The target is a peptidoglycan endopeptidase from Sphingosinicellaceae.

Target sequence: MPRHSRHIDIARAARACVGTRCRVQGRVPGLALDCIGVAIAAAKGAGLSLSVPHDYCLSADNRDRLAAGLAGAGCLPRDGKPLAGDLALIAVAPAQHHLAVCCGDTFVHAHFGLGRVVEAPLPPEWTPAAWRFPET

Starting minibinder sequence: PPGLSPRLRRIAEEYLREILRRRGIAPDEVLEIRLRDDPANASEAELERDGFVLFELKIRGQPEPTFIAVPISYAIAKAQ

This is the structural model for those sequences.
């Protein structure tokens, strides 16, 4: 079951991050994660390696930087809404984007306001753009 | 009053049950629901606009609790 089970493994690995505390540049599931750390952990749980430089910093004006980071890691944009096993680049404000892992009707993301990785549906005003994890 | 009003809590809990239903989690599999973290800046209008409710759940057959956040604006929209 090569391609079809991958989205299940990604979603399962993302859900395993839920409850982890949020930290800027956190990369350790169970201890501390940021949004990039959740994406890396989800990839690893599906047997994928998502390459992000350790000195990579997600700062203000972050849409183009996040998109460039996703492309540089080998992710590809997808037309339409995110499907389970996709990354979602989510517009949460005009100049602010977040990264989440799509699990179907819900998304797993590091929520710094709540201080934890959570699973949540999207508020209606948040607009997701779909990105596929790399094949390898 | 500080924290989540009983009305908003009930709306958020109804939406939480819908999320669980869509995931195929039966009501009798939910062993415990805890409301985590009261919103720090507490105005009801701000919660309705921008707030999330964080639920911690113990699910039968899962060794660790899970955390589902419900966006209050979305829960209100679904309740009508």
């Amino acid at each position: 079951m090569p391609r079809h089970s991958r989205h299940i493994d990604i979603a399962r690995a993302a859900r395993a991050c839920v409850g982890t505390r949020c930290r800027v540049q956190g990369r350790v599931p169970g201890l501390a994660l940021d949004c990039i750390g959740v994406a890396i952990a989800a990839a690893k749980g599906a047997g994928l390696s998502l390459s992000v430089p350790h000195d990579y910093c997600l700062s203000a004006d972050n849409r183009d930087r996040l998109a460039a980071g996703l492309a540089g890691a080998g992710c590809l944009p997808r037309d339409g809404k995110p499907l389970a096993g996709d990354l979602a680049l989510i517009a949460v404000a005009p100049a602010q984007h977040h990264l989440a892992v799509c699990c179907g009707d819900t998304f797993v993301h590091a929520h710094f306001g709540l201080g934890r990785v959570v699973e949540a549906p999207l508020p209606p005003e948040w607009t997701p753009a779909a990105w596929r994890f790399p094949e390898t | 009053p500080p924290g989540l009003s009983p009305r908003l809590r009930r709306i958020a809990e109804e939406y939480l049950r819908e999320i669980l239903r869509r995931r195929g989690i039966a009501p009798d599999e939910v062993l415990e629901i805890r409301l985590r973290d009261d919103p720090a800046n507490a105005s009801e209008a701000e919660l309705e606009r921008d707030g999330f409710v964080l639920f911690e759940l113990k699910i039968r057959g899962q060794p660790e609790p899970t955390f589902i956040a419900v966006p209050i604006s979305y829960a209100i929209a679904k309740a009508q």

All structures and binding effects described here are predicted by computation rather than measured.

The first trial makes the change F52W, in the binder's second strand. Here is what it does to this binder: it greatly raises predicted affinity. F52 rests against target H111 and L114. Tryptophan keeps both contacts, extends to target A120, P123 and W126, and forms a hydrogen bond with H111. Nearby, binder L54 settles against target L114, while binder Y15 leaves target P121. The larger ring probably fills this mostly nonpolar site better, and it offers an NH group that phenylalanine lacks. The W52 design becomes the baseline.

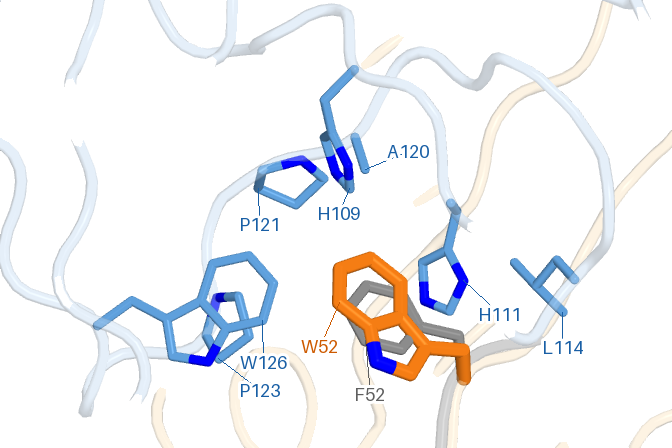
F52W beside target H111, L114, A120, P123 and W126, with the old side chain gray, the new one orange and target residues blue. Each close-up shows one of several predicted models, with close polar atoms joined by dashes; the description keeps to bonds found in a majority of the models.

When R23Y+Y74W+A77W is modeled, the complex is strongly destabilized. In the baseline, binder R23 forms a salt bridge with target E119, binder Y74 lies against target P121, and binder A77 grazes target P124. The variant has no reliable placement on the target. Lost charge pairing or added bulk could be responsible, but the changes cannot be judged separately.

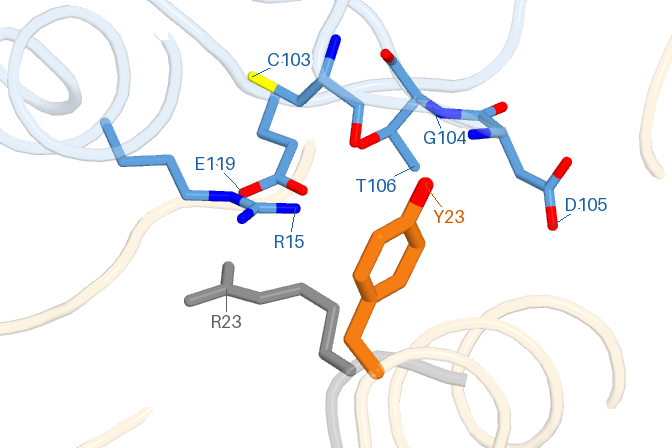
R23Y, laid onto the baseline pose, near target R15, D105 and E119.

The complex formed by the target and the binder bearing Y74F is predicted to be much looser than with the baseline. In the third helix, the ring still meets target P121 and now also reaches P123 and P124, but the hydrogen bond from binder W52 to target H111 disappears. That loss may contribute, although the contacts do not fully explain why removing a hydroxyl costs so much.

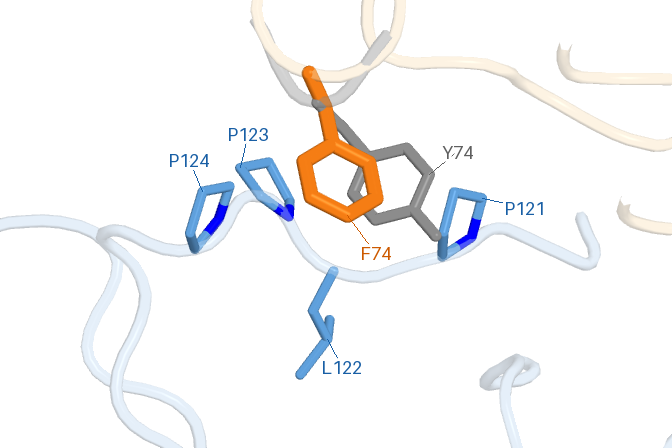
Y74F beside target P121, P123 and P124.

Here is what P71F does to the binder: it sharply lowers predicted affinity. P71, in the third strand, nestles against target P121 and P123, and with phenylalanine no convincing bound arrangement emerges. A compact proline probably suits this close approach, and its restricted backbone may also help shape the binder just ahead of the third helix.

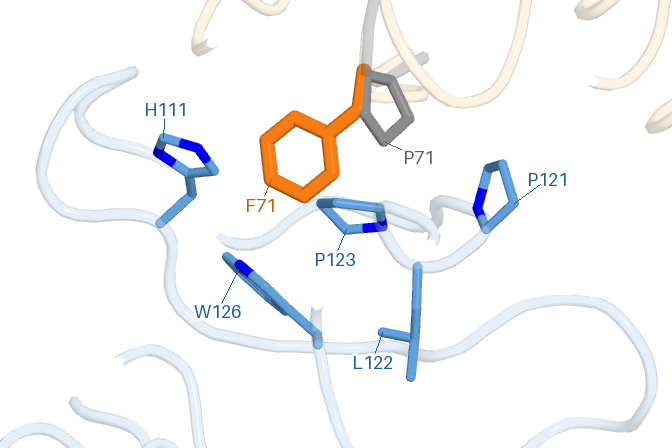
P71F, superimposed on the baseline pose, near target P121, P123 and W126.

Modeling R23E+F67L+I68W leaves the complex far less stable. Baseline F67 covers target V18, G19 and R116 while its backbone hydrogen-bonds to that of target E119, which binder I68 only brushes. Glutamate at binder position 23 would face E119 with a like charge, and leucine would offer less surface than phenylalanine. Both are plausible costs, but the variant's position is too uncertain to confirm either.

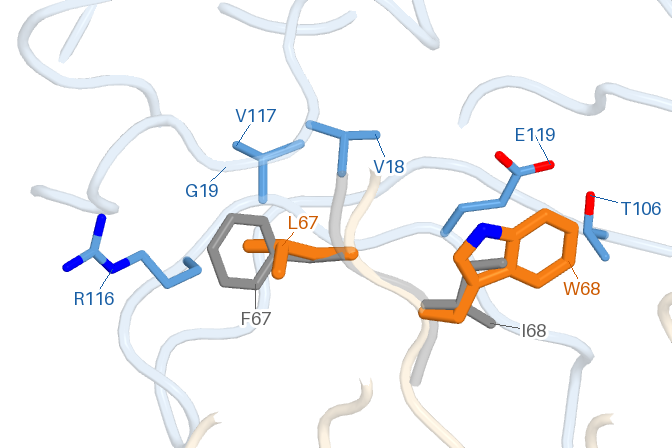
F67L+I68W near target V18, G19, R116 and E119.

With R23V+L54V+P71I, the complex is expected to be much looser than the baseline's. The changes remove the arginine that pairs with target E119, shorten the leucine that touches target L114, and replace the proline facing target P121 and P123. No dependable pose results, and with separate parts of the interface altered together, the loss cannot be assigned to one.

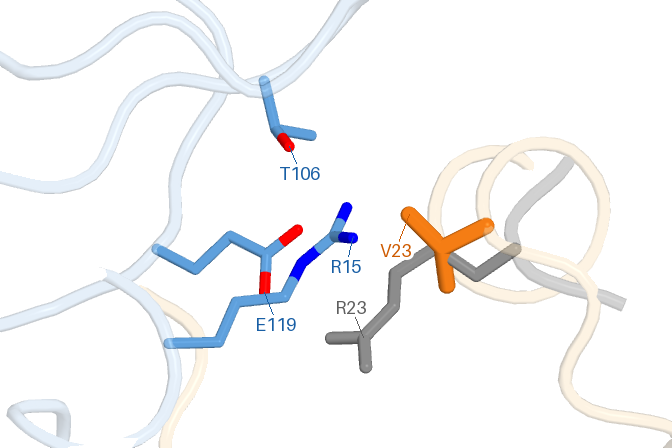
R23V, placed on the baseline pose, near target R15, T106 and E119.

The effect of S73R on this binder is a large fall in predicted affinity. S73, in the third helix, hydrogen-bonds to target E125, and arginine turns this into a salt bridge. However, binder Y74 moves from target P121 toward P123 and E125, and binder W52 loses its hydrogen bond to target H111. The long side chain seems to gain its charge pair at the expense of the surrounding fit.

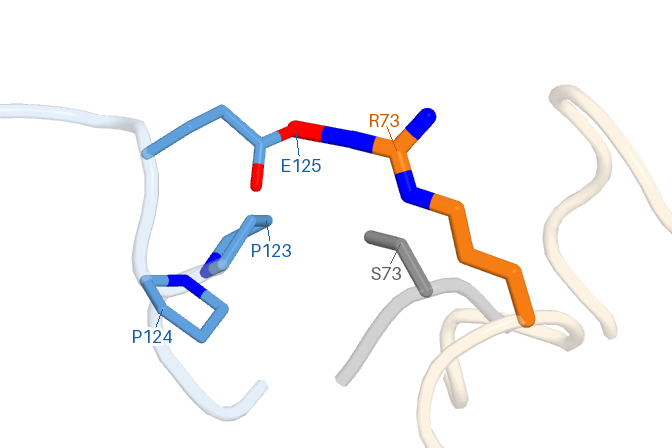
S73R beside target P123, P124 and E125.

When R23K+R49K+A69R is modeled, the complex is severely destabilized and has no well-defined geometry. Both lysines preserve positive charge, and binder R49 only skims target E125 to begin with. A69, in the third strand, sits against target V118, where the two backbones run close together. Crowding by arginine there is a reasonable suspicion, though this trial does not isolate it.

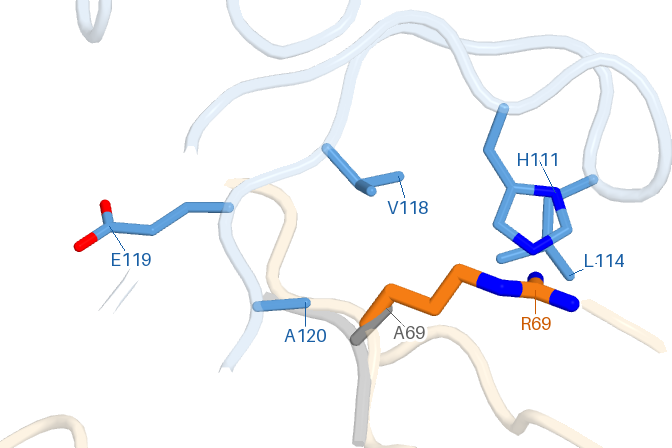
A69R, laid onto the baseline pose, near target V118, E119 and A120.

The binder bearing R22P+F67S+A77M is predicted to form a far looser complex than the baseline does. Proline removes the salt bridge from binder R22 to target D105 and may distort the first helix. Serine gives up the ring that covers target V18, G19 and R116, while methionine adds bulk near target P124. The variant cannot be placed with confidence, so these explanations remain tentative.

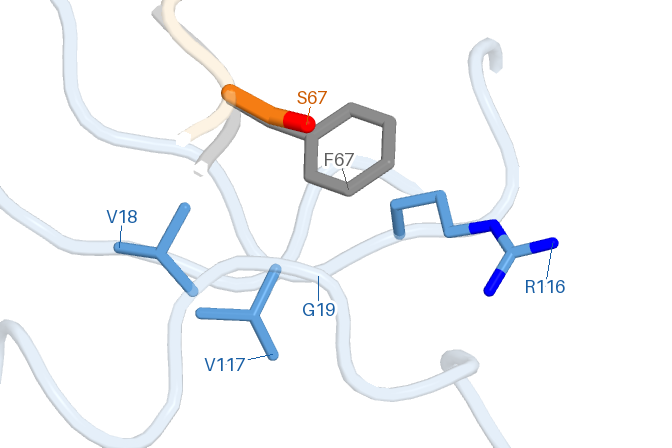
F67S near target V18, G19 and R116.

Here is what L54F does: it lowers computed affinity by a wide margin. L54 lies beside W52 on the binder's second strand and touches target L114. Phenylalanine is also hydrophobic, yet it yields no trustworthy pose. This suggests that shape matters here, and that the room available for a large ring at position 52 does not extend to position 54.

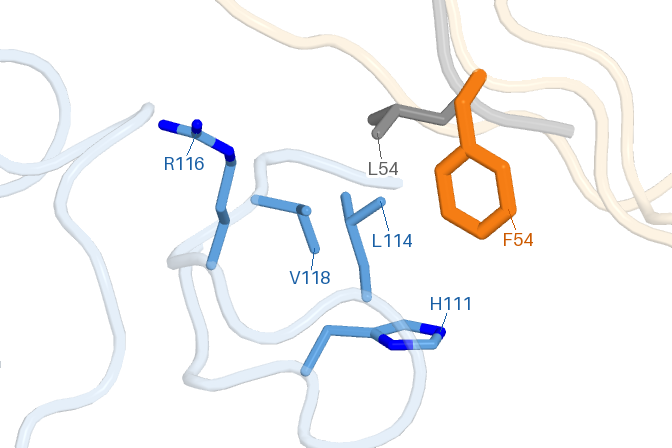
L54F near target H111, L114, R116 and V118.

When D37V+D38S+D50G is modeled, the complex is stabilized. None of these aspartates has a lasting contact with the target. In the binder's first strand, S38 now lies against target G113 and L114, and V37 lightly touches L114; in a binder loop, G50 just reaches target E125. Binder W52, L54 and P71 gain contacts with target H109, R116 and A120, respectively. Binder I19 leaves target P121, and binder R23 moves away from the like-charged target R15. Shedding carboxylates may let the binder sit closer to the uncharged G113 and L114, though no single change can take the credit. All three join W52 in the new baseline.

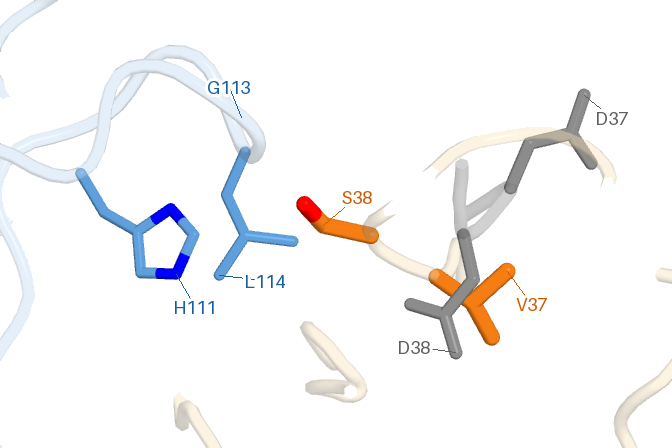
D37V+D38S near target H111, G113 and L114, with the previous binder laid onto the new pose.

The complex with R49K+G50H+S73R is expected to be much looser than with this baseline. Binder R73 again pairs with target E125, replacing serine's hydrogen bond and its contact with target P124, while K49 and H50 find no steady partner. Binder S38 loses target G113, and binder W52 loses target H109 and L114. As with S73R alone, a new salt bridge comes with a poorer fit around the tryptophan.

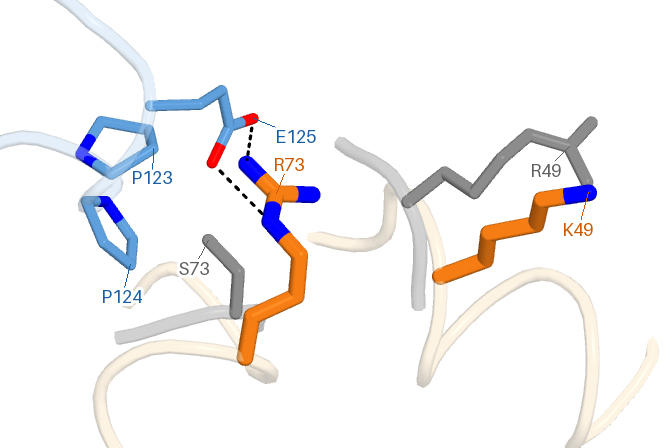
R49K+S73R near target P123, P124 and E125.

Here is what S38V does to the binder: it lowers predicted affinity. Valine touches target G113 and L114 just as serine does, but binder L54 loses target R116 and binder P71 loses target A120. The branched side chain may hold the binder a little farther from this target loop, which would favor the smaller serine.

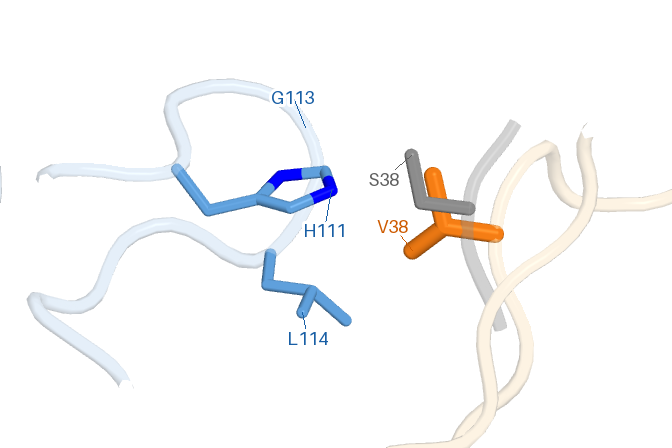
S38V beside target H111, G113 and L114.

When W52L is modeled, the complex is greatly destabilized. Leucine retains target L114 but gives up H109, H111, A120, P123 and W126, along with the hydrogen bond. The binder shifts, and its S38 comes away from the target loop. Together with the earlier phenylalanine comparison, this suggests that tryptophan's broad ring and hydrogen bond anchor the interface.

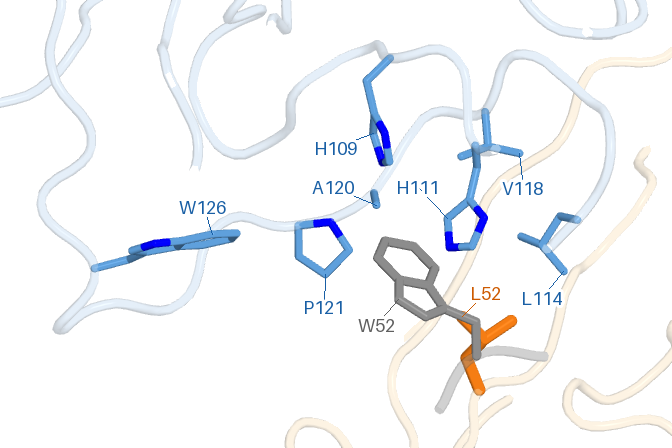
W52L among target H109, H111, L114, A120 and W126.

The target and the binder bearing R49N+A69R+Y74I are predicted to associate far more loosely than the baseline pair. Arginine again replaces the small alanine facing target V118, isoleucine replaces the ring on target P121, and asparagine removes a positive charge near target E125. No clear binding mode remains, which is consistent with crowding at binder position 69 without proving it.

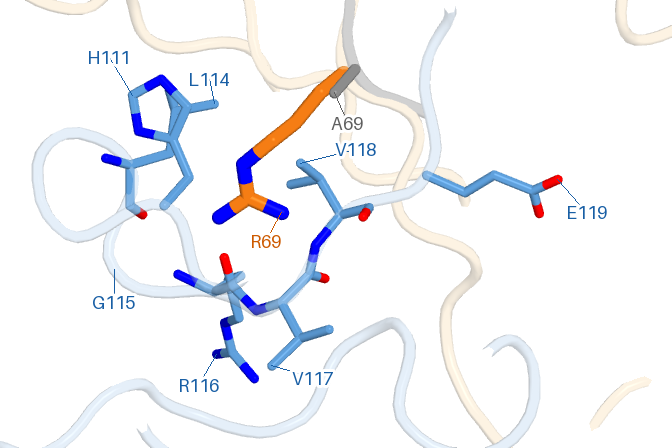
A69R, overlaid on the baseline pose, near target L114, R116, V118 and E119.

The effect of G50Y+A69N+Y74E is a steep drop in predicted affinity, again without a credible pose. Tyrosine replaces a flexible loop glycine near target E125, asparagine brings a larger, polar group to target V118, and glutamate puts a charge where a ring met target P121. The latter two look poorly matched to nonpolar partners, but their separate effects are unknown.

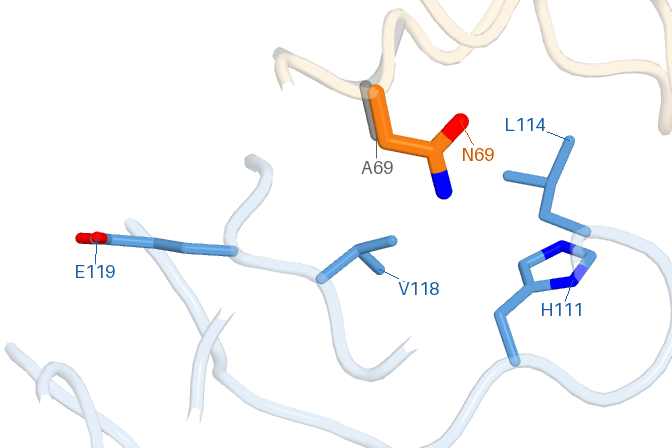
A69N, laid onto the baseline pose, near target H111, L114 and V118.

Modeling E18R+Q62E+S73G gives a much less stable complex. Binder positions 18 and 62 have no persistent target contact before or after, whereas glycine at 73 loses both target P124 and the hydrogen bond to target E125. Binder S38, W52 and L54 also lose some packing. Glycine is the most direct suspect, and may loosen the third helix too, but the altered charges could contribute.

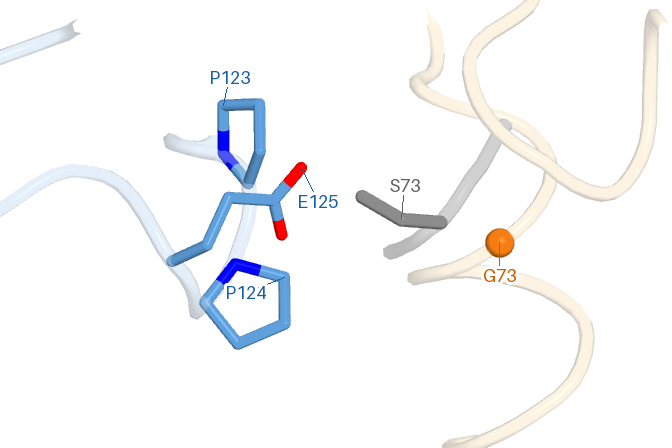
S73G beside target P123, P124 and E125.

The best design in the series carries D37V+D38S+D50G+F52W. Its interface is modeled with confidence, and it is predicted to bind far better than the starting design.

Its sequence: PPGLSPRLRRIAEEYLREILRRRGIAPDEVLEIRLRVSPANASEAELERGGWVLFELKIRGQPEPTFIAVPISYAIAKAQ

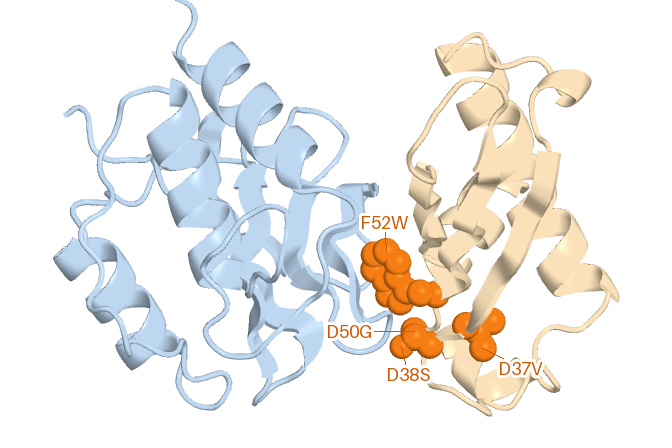
The whole final complex, with the target pale blue, the binder pale orange and the side chains that differ from the start as orange spheres.

Against this target, the predictions favor above all a tryptophan at binder position 52, spanning target H109, H111, L114, A120, P123 and W126 and hydrogen-bonding to H111. Around it they favor nonpolar side chains of modest size: L54 against target L114 and R116, A69 against target V118, and P71 against target A120 and P123. Aromatic residues flank this center, with F67 on target G19 and R116, and Y15 and Y74 on target P121. Serine suits position 38, beside target G113 and L114, and position 73, where it hydrogen-bonds to target E125. Uncharged residues at binder positions 37, 38 and 50 are preferred, as a group, to aspartates.

The predictions disfavor a smaller side chain at binder position 52, phenylalanine at 54, 71 or 74, valine at 38, and arginine at 73 despite its salt bridge. Larger polar residues at 69 and loss of the ring at 67 also look unfavorable, although that evidence comes only from combined changes. In these models, an added contact is worth little if the fit around the tryptophan suffers.